The target is a DUF1090 domain-containing protein from an unclassified Pseudomonas, and the sequence used may be a single domain of it. The site is mostly helical, combining lysines, small nonpolar side chains and many glutamates.

Target sequence: MIRQLSLLALLVASTAFSFADSGVSGCAAKRQTLQEKIEIARQHHNPDQVAGLQQALAQVEAHCHDGALQAERQAEIDEARQEIEQREMDLRDALSKGDPDKIAKRQAKLAEARAELEQAEAELAR

The binder is a nanobody (VHH), numbered sequentially rather than by an antibody scheme.

Starting binder: QVQLVESGGGLVQPGRSLRLSCAASGYISPFRRMAWYRQAPGKQRELVASIDFFGDTDYADSVKGRFTISRDNGKNTVYLQMNSLKPEDTAVYYCNVRYRRYWGQGTQVTVSS

Predicted starting complex, target first:
Amino acid sequence: MIRQLSLLALLVASTAFSFADSGVSGCAAKRQTLQEKIEIARQHHNPDQVAGLQQALAQVEAHCHDGALQAERQAEIDEARQEIEQREMDLRDALSKGDPDKIAKRQAKLAEARAELEQAEAELAR
Amino acid sequence: QVQLVESGGGLVQPGRSLRLSCAASGYISPFRRMAWYRQAPGKQRELVASIDFFGDTDYADSVKGRFTISRDNGKNTVYLQMNSLKPEDTAVYYCNVRYRRYWGQGTQVTVSS
């Protein structure tokens, strides 16, 4: 749980949209997020990351289109939902057998899968 | 169906570098995000770094400035350059497409003096 929250916080930090809800979405939002990541990398004196992110920004400017980006984000959501379904089946199986160590492990994996879906859904909204 | 094979792990001293490779056999949509994860003994698997087709990267705080993820779309290969390795980086490292449910064997990285 805590590790997932830390990972989600790192990824959600790229969703700093909570600072300013500009209504920007799709490829435009991706360009804006990349610009913000570049500035953060400069502030942390991380020149290799700056160069890599600048190249990514150029690739987005040249090749990103909203239809393909939305389709990919939807595919990620669909896969995350399949993961949850599988983890729920695994948990039901462990519960039927009553092995407390397996139950705890399956609960943790299910929580991880639910956090991944939440993140994938947040990515689509942008 | 895509197969992902991790390689490049090993035993190294602190402060040294390793480069991990993740070779994909099969089709991956050009917009799918690829990622490196790691799992240390007794810990949950955690996301280390991710990259999309455009080269847009994200990193866990614990590795920022030391690790670099990169992608060769022509070879369907993702790399993790790990510099300034610490004992805390010891783990089995896994490559996957984000949100995909199947995992490979991983590659062991051990950082010990």
């Amino acid at each position: 749980m805590i590790r997932q929250l830390s990972l989600l916080a790192l990824l959600v930090a790229s969703t700093a949209f909570s600072f300013a809800d500009s209504g920007v979405s799709g490829c435009a939002a991706k360009r804006q997020t990349l610009q913000e990541k570049i500035e953060i990398a400069r502030q942390h004196h991380n020149p290799d990351q700056v160069a890599g992110l600048q190249q990514a920004l150029a690739q987005v400017e040249a090749h990103c289109h909203d239809g393909a980006l939305q389709a990919e984000r939807q595919a990620e959501i669909d896969e995350a939902r399949q993961e949850i379904e599988q983890r729920e089946m695994d948990l039901r199986d462990a519960l039927s057998k009553g092995d407390p160590d397996k139950i705890a492990k399956r609960q943790a994996k299910l929580a991880e899968a639910r956090a991944e879906l939440e993140q994938a859904e947040a990515e689509l909204a942008r | 169906q895509v197969q992902l094979v991790e390689s490049g792990g090993g035993l190294v001293q602190p402060g040294r570098s390793l480069r991990l490779s993740c070779a994909a056999s099969g089709y991956i949509s050009p917009f799918r995000r690829m990622a490196w994860y790691r799992q240390a003994p007794g810990k949950q698997r955690e996301l280390v770094a991710s990259i999309d087709f455009f080269g847009d990267t994200d990193y866990a705080d614990s590795v920022k400035g030391r690790f670099t993820i990169s992608r060769d779309n022509g070879k369907n290969t993702v790399y993790l350059q790990m510099n300034s390795l610490k004992p805390e980086d010891t783990a089995v490292y896994y490559c996957n497409v984000r949100y995909r449910r199947y995992w490979g064997q991983g590659t062991q990285v051990t950082v010990s003096s």

All structures and effects on binding come from a prediction model's assessment of the interface, not from measurement. Every swap is in the binder, and each mutant is compared with the parent, the best design up to that point.

The combination P30R, F54Y, D56N and R100D is predicted to weaken binding greatly, and the mutant has no reliable docked pose. In the parent's CDR2, F54 lies against target K30, Q59, V60, H63 and C64, while D56 forms salt bridges with target K30 and K37. Binder positions 30 and 100 have no stable contacts. Adding a hydroxyl at 54 or removing the charge at 56 could be costly, but the effects cannot be separated.

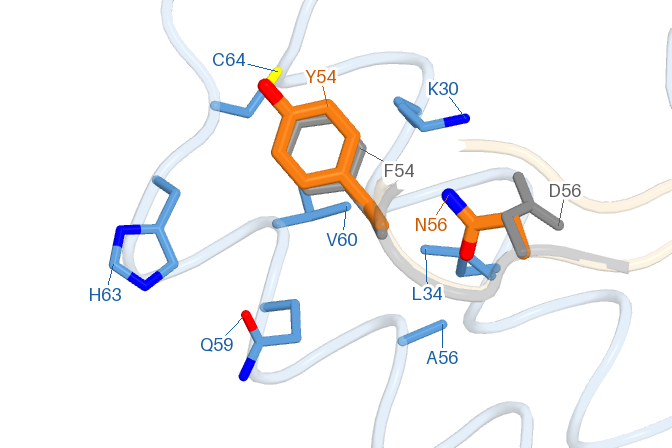
F54Y and D56N overlaid on the parent's pose near target K30, L34, V60 and H63, with old side chains gray, new ones orange and target residues blue. These views use one predicted model apiece and draw its polar contacts as dashes; only those that persist from model to model count as bonds in the text.

G55A, in CDR2, is expected to help greatly and is carried forward. Both glycine and alanine only graze target A56, so direct contact explains little. Elsewhere, binder F31 gains contact with target C64, Y99 hydrogen-bonds to the backbone of target A120, and R101 pairs with target E83, while binder D56 and T57 lose their bonds to target K37. Alanine may restrict the loop to a more favorable shape.

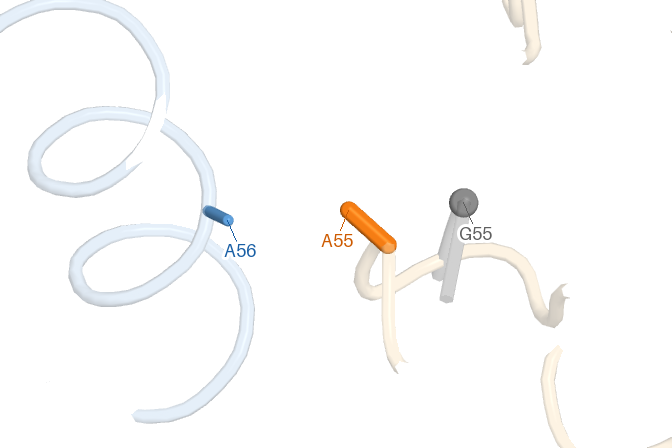
G55A beside target A56.

For S29T, F31K, F53Y and D56G together, the predicted effect is strongly negative, with no dependable pose. In the parent, CDR1 residue S29 hydrogen-bonds to target E72, and F31 covers target C64, A68, L69 and E72. In CDR2, F53 rests on target Q59 and D56 pairs with target K30. Lysine may suit the partly nonpolar surface under F31 poorly, though no swap is isolated.

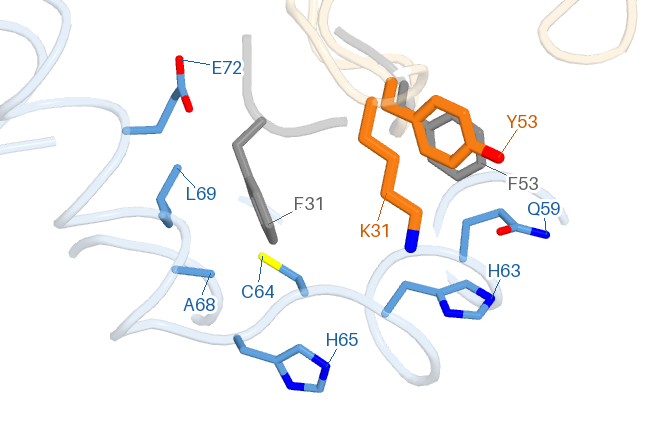
F31K and F53Y on the parent's pose, with target Q59, C64, A68, L69 and E72.

Y99H, in CDR3, is inferior by the score. Histidine keeps tyrosine's packing against target E76, E116 and A120, but exchanges the hydrogen bond to the A120 backbone for one to E116. In this parent, that appears to be a poor trade.

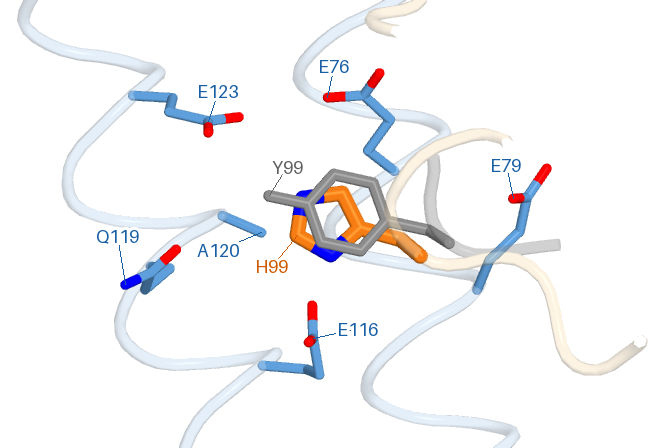
Y99H among target E76, E116 and A120.

Combining D52N, D56S, D58N and R100P is predicted to impair binding severely, and the model cannot place the mutant with confidence. The parent's D52 and D56 both pair with target K30, while D58 pairs with target R126 but lies near the like-charged E123. Neutralizing these CDR2 aspartates removes their salt bridges, and proline may also distort CDR3.

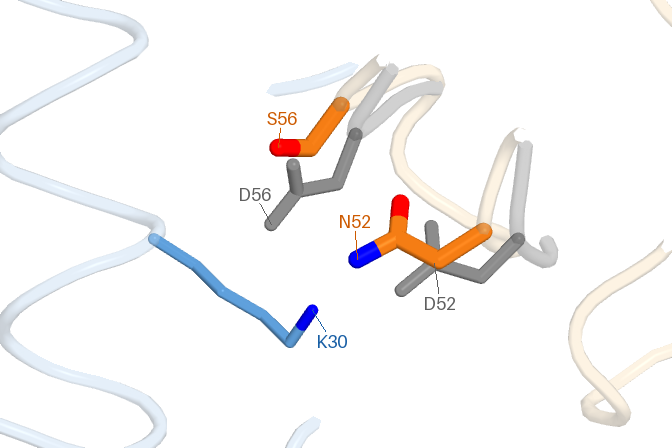
D52N and D56S on the parent's pose beside target K30.

F31Q is expected to hurt. Glutamine still lies against target A68, L69 and E72, but the contact with target C64 and the backbone hydrogen bond to target R73 disappear. The smaller, polar side chain seems to cover this patch less fully here.

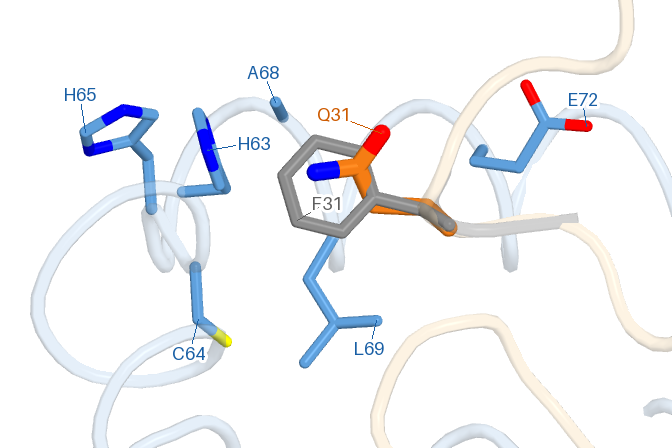
F31Q with target C64, A68, L69 and E72.

The mutant carrying A55G, D56L, D58N and Y99F is far inferior by the score and lacks a credible pose. It undoes the favorable alanine, removes charges that pair with target K30 and R126, and deletes the tyrosine hydroxyl, the likely donor to the backbone of target A120. Any of these could contribute.

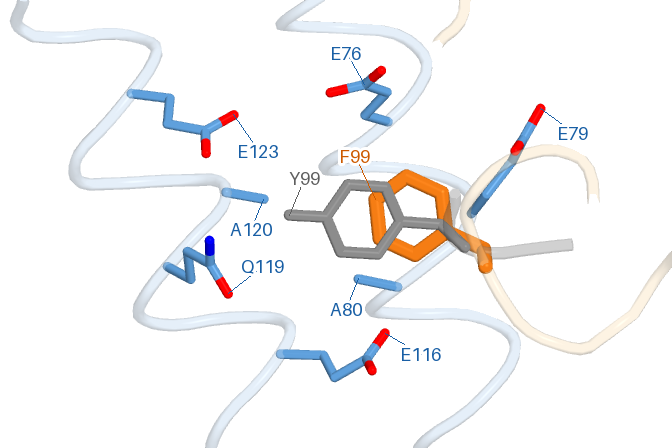
Y99F with target E76, E116, A120 and E123.

Together, F31Q, D56L, Y99H and R101K are predicted to strengthen binding, and this mutant becomes the parent. L56 replaces a salt bridge to target K30 with packing against K30, T33 and L34, plausibly using lysine's hydrocarbon stem as a nonpolar surface. H99 adds contact with target Q119 and hydrogen-bonds to E116 and E123 in place of the A120 backbone. Q31 loses target C64 but retains the backbone bond to R73. K101 touches target E83 without arginine's salt bridge. Elsewhere, binder R33 pairs with target E123 and moves away from K30, while binder R32 loses its salt bridge to target E79.

F31Q and Y99H each score worse alone, so their effects may depend on context, or the other swaps may outweigh them. No single swap can take the credit.

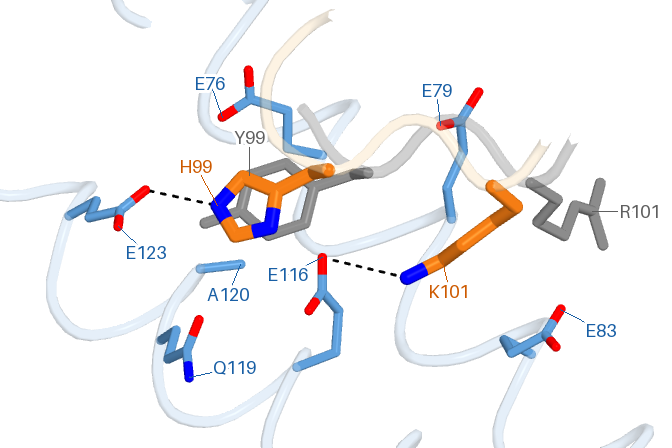
Y99H and R101K with target E76, E83, E116, Q119 and E123.

The predicted effect of A55Y is strongly negative. Tyrosine packs against target A56, where this parent's alanine has no stable contact, and binder R32 regains target E76 and E79. However, Q31 loses its backbone bond to target R73, and binder R33 no longer packs against target E123. The bulky ring may disturb how the other loops sit.

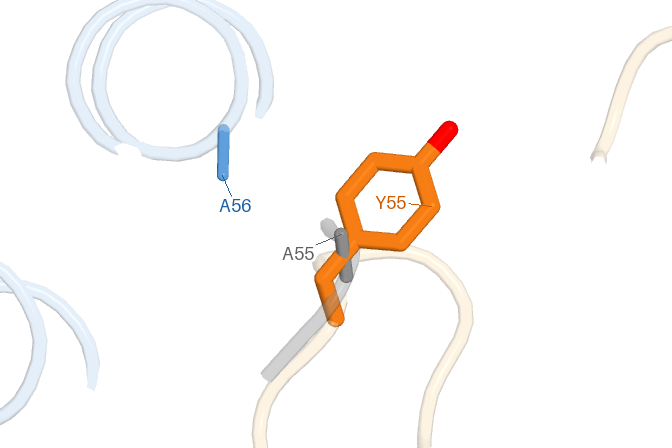
A55Y beside target A56.

F54L is predicted to weaken binding greatly, leaving no trustworthy pose. The parent's phenylalanine spans target K30, Q59, V60, H63 and C64. Since leucine is also hydrophobic, this patch probably needs the ring's size and flat shape as well.

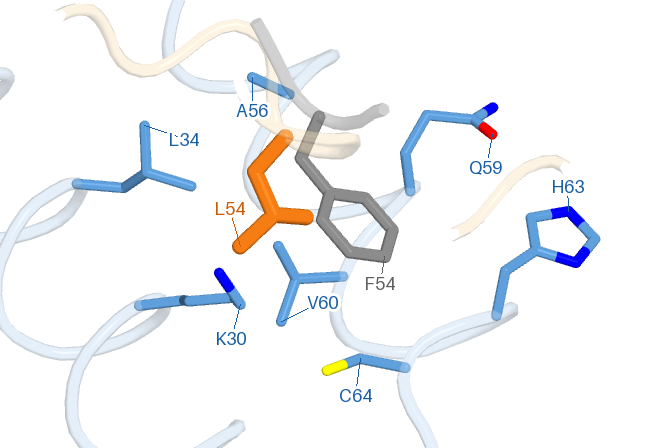
F54L on the parent's pose, with target K30, Q59, V60, H63 and C64.

Q31I, R98E, H99Y and K101R are jointly expected to hurt badly, and the pose becomes uncertain. In the parent's CDR3, R98 hydrogen-bonds to target Q119 and pairs with E123, beside H99's bonds to E116 and E123. Glutamate at 98 would face a negative surface. Repulsion is a plausible cause, but is not tested apart from the other swaps.

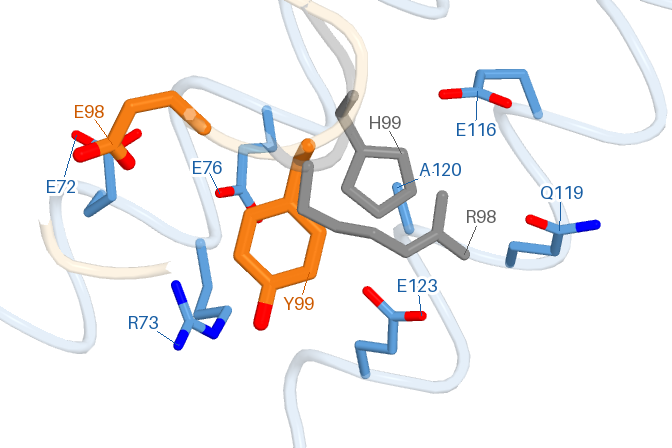
H99Y and R98E on the parent's pose, with target E76, E116, Q119 and E123.

D52Q is far inferior by the score. The salt bridge to target K30 becomes a neutral hydrogen bond, and the binder shifts. Binder F53 gains packing on target Q59 and V60, but Q31 loses target A68, E72 and R73, and binder R33 approaches the like-charged K30. The short, charged aspartate appears to hold the binder in register.

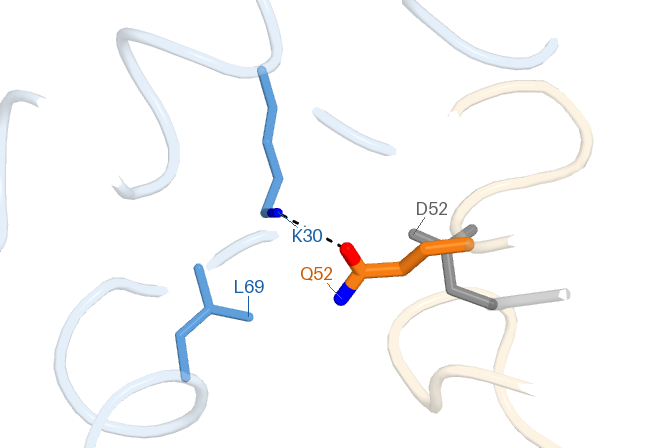
D52Q with target K30 and L69.

L56M is predicted to impair binding. Methionine keeps target K30 and T33 but loses L34. Binder Q31 and R33 also lose packing on target L69 and E123, respectively, although R98 gains a salt bridge to target E116. Branched leucine may fit this surface better than a flexible, linear chain.

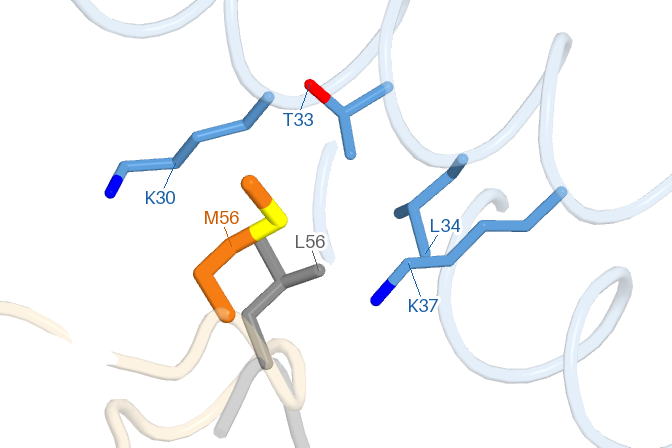
L56M with target K30, T33, L34 and K37.

With L56S, the predicted effect is strongly negative. Serine only brushes target K30 and leaves T33 and L34 uncovered. Again, binder R98 pairs with target E116 and R33 loses packing on target E123. The order of leucine, methionine and serine suggests that nonpolar coverage matters once position 56 is uncharged.

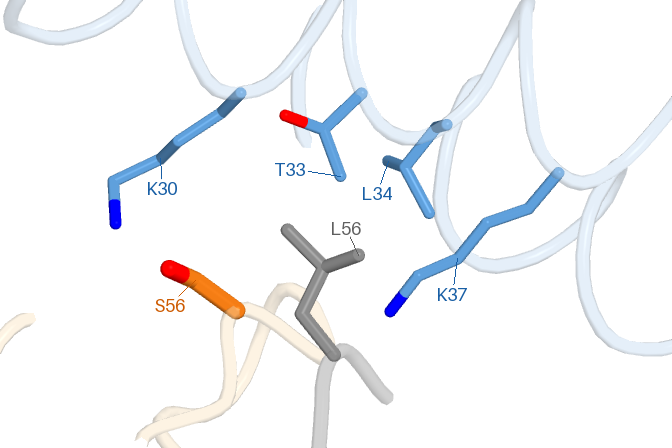
L56S with target K30, T33, L34 and K37.

The set Q31F, F53S, F54R and K101R is predicted to weaken binding severely, with no convincing pose. Positions 31 and 101 revert to their starting residues, and F53 makes only marginal contact with target Q59 in the parent. F54R replaces the well-packed ring with a positive charge near target K30, making it the likeliest cause, though it is not isolated.

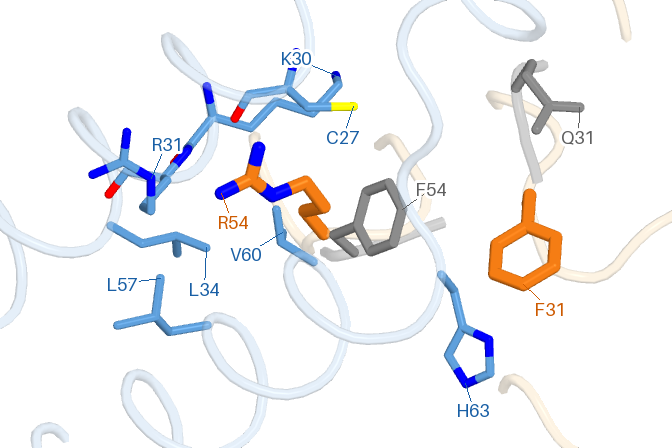
F54R and Q31F on the parent's pose, with target K30, L34, V60 and H63.

R100S, in CDR3, is predicted to improve binding and is retained. Arginine has no stable target contact, and serine only skims target E79. Elsewhere, binder Q31 gains a hydrogen bond to the backbone of target H63, R32 packs against target E76, and framework Y37 hydrogen-bonds to target E116. Binder R33 loses packing on target E123, D58 its salt bridge to target R126, and K101 its contact with target E83. The benefit is probably indirect, and the contacts do not establish its cause.

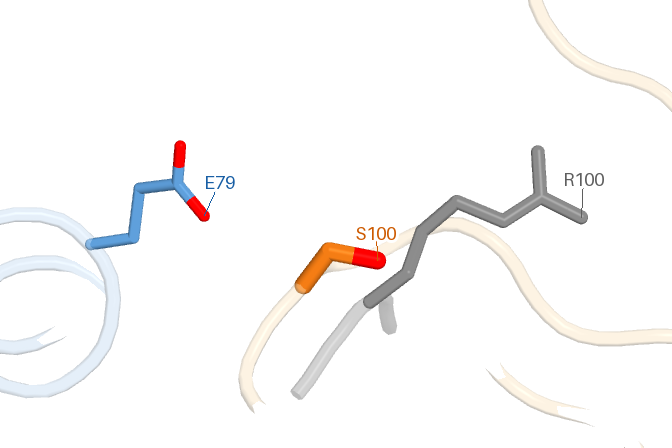
R100S beside target E79.

The best design overall carries F31Q, G55A, D56L, Y99H, R100S and R101K. It is far superior to the start by the score, and its interface is predicted with confidence.

Final binder: QVQLVESGGGLVQPGRSLRLSCAASGYISPQRRMAWYRQAPGKQRELVASIDFFALTDYADSVKGRFTISRDNGKNTVYLQMNSLKPEDTAVYYCNVRHSKYWGQGTQVTVSS

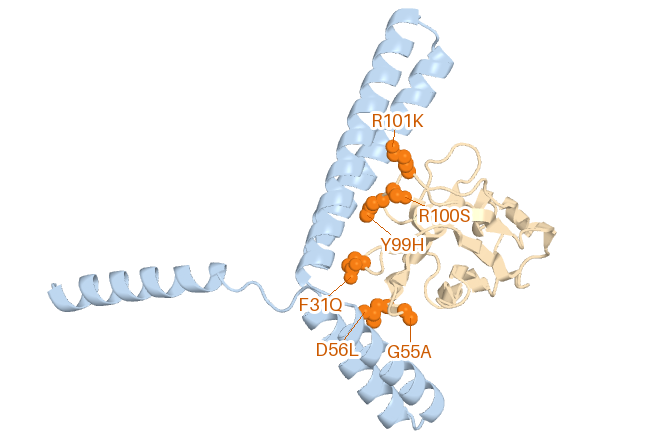
The final complex, with the target pale blue, the binder pale orange and side chains that differ from the start as orange spheres.

The predictions favor a CDR2 that surrounds target K30: aspartate at 52 for the salt bridge, phenylalanine at 54 reaching across to target V60 and H63, and leucine at 56 covering target T33 and L34. Position 55 does best with alanine, rather than glycine or bulky tyrosine.

The target's acidic surface is met by positive charges and hydrogen-bond donors, although most are not tested singly. Binder R32 pairs with target E72, E76 and E79, R33 with E76 and E123, and R98 with E116 and E123. In the framework, Y37 bonds to target E116 and R45 to target E112. Glutamine at 31, against target A68, L69 and E72, and histidine at 99, bonded to target E116 and E123, are favored only in combination with other swaps. At 100, small serine is preferred to arginine.

The predictions argue against neutralizing D52, replacing the ring at 54, shrinking L56 or crowding position 55, and less directly against placing an acid at 98.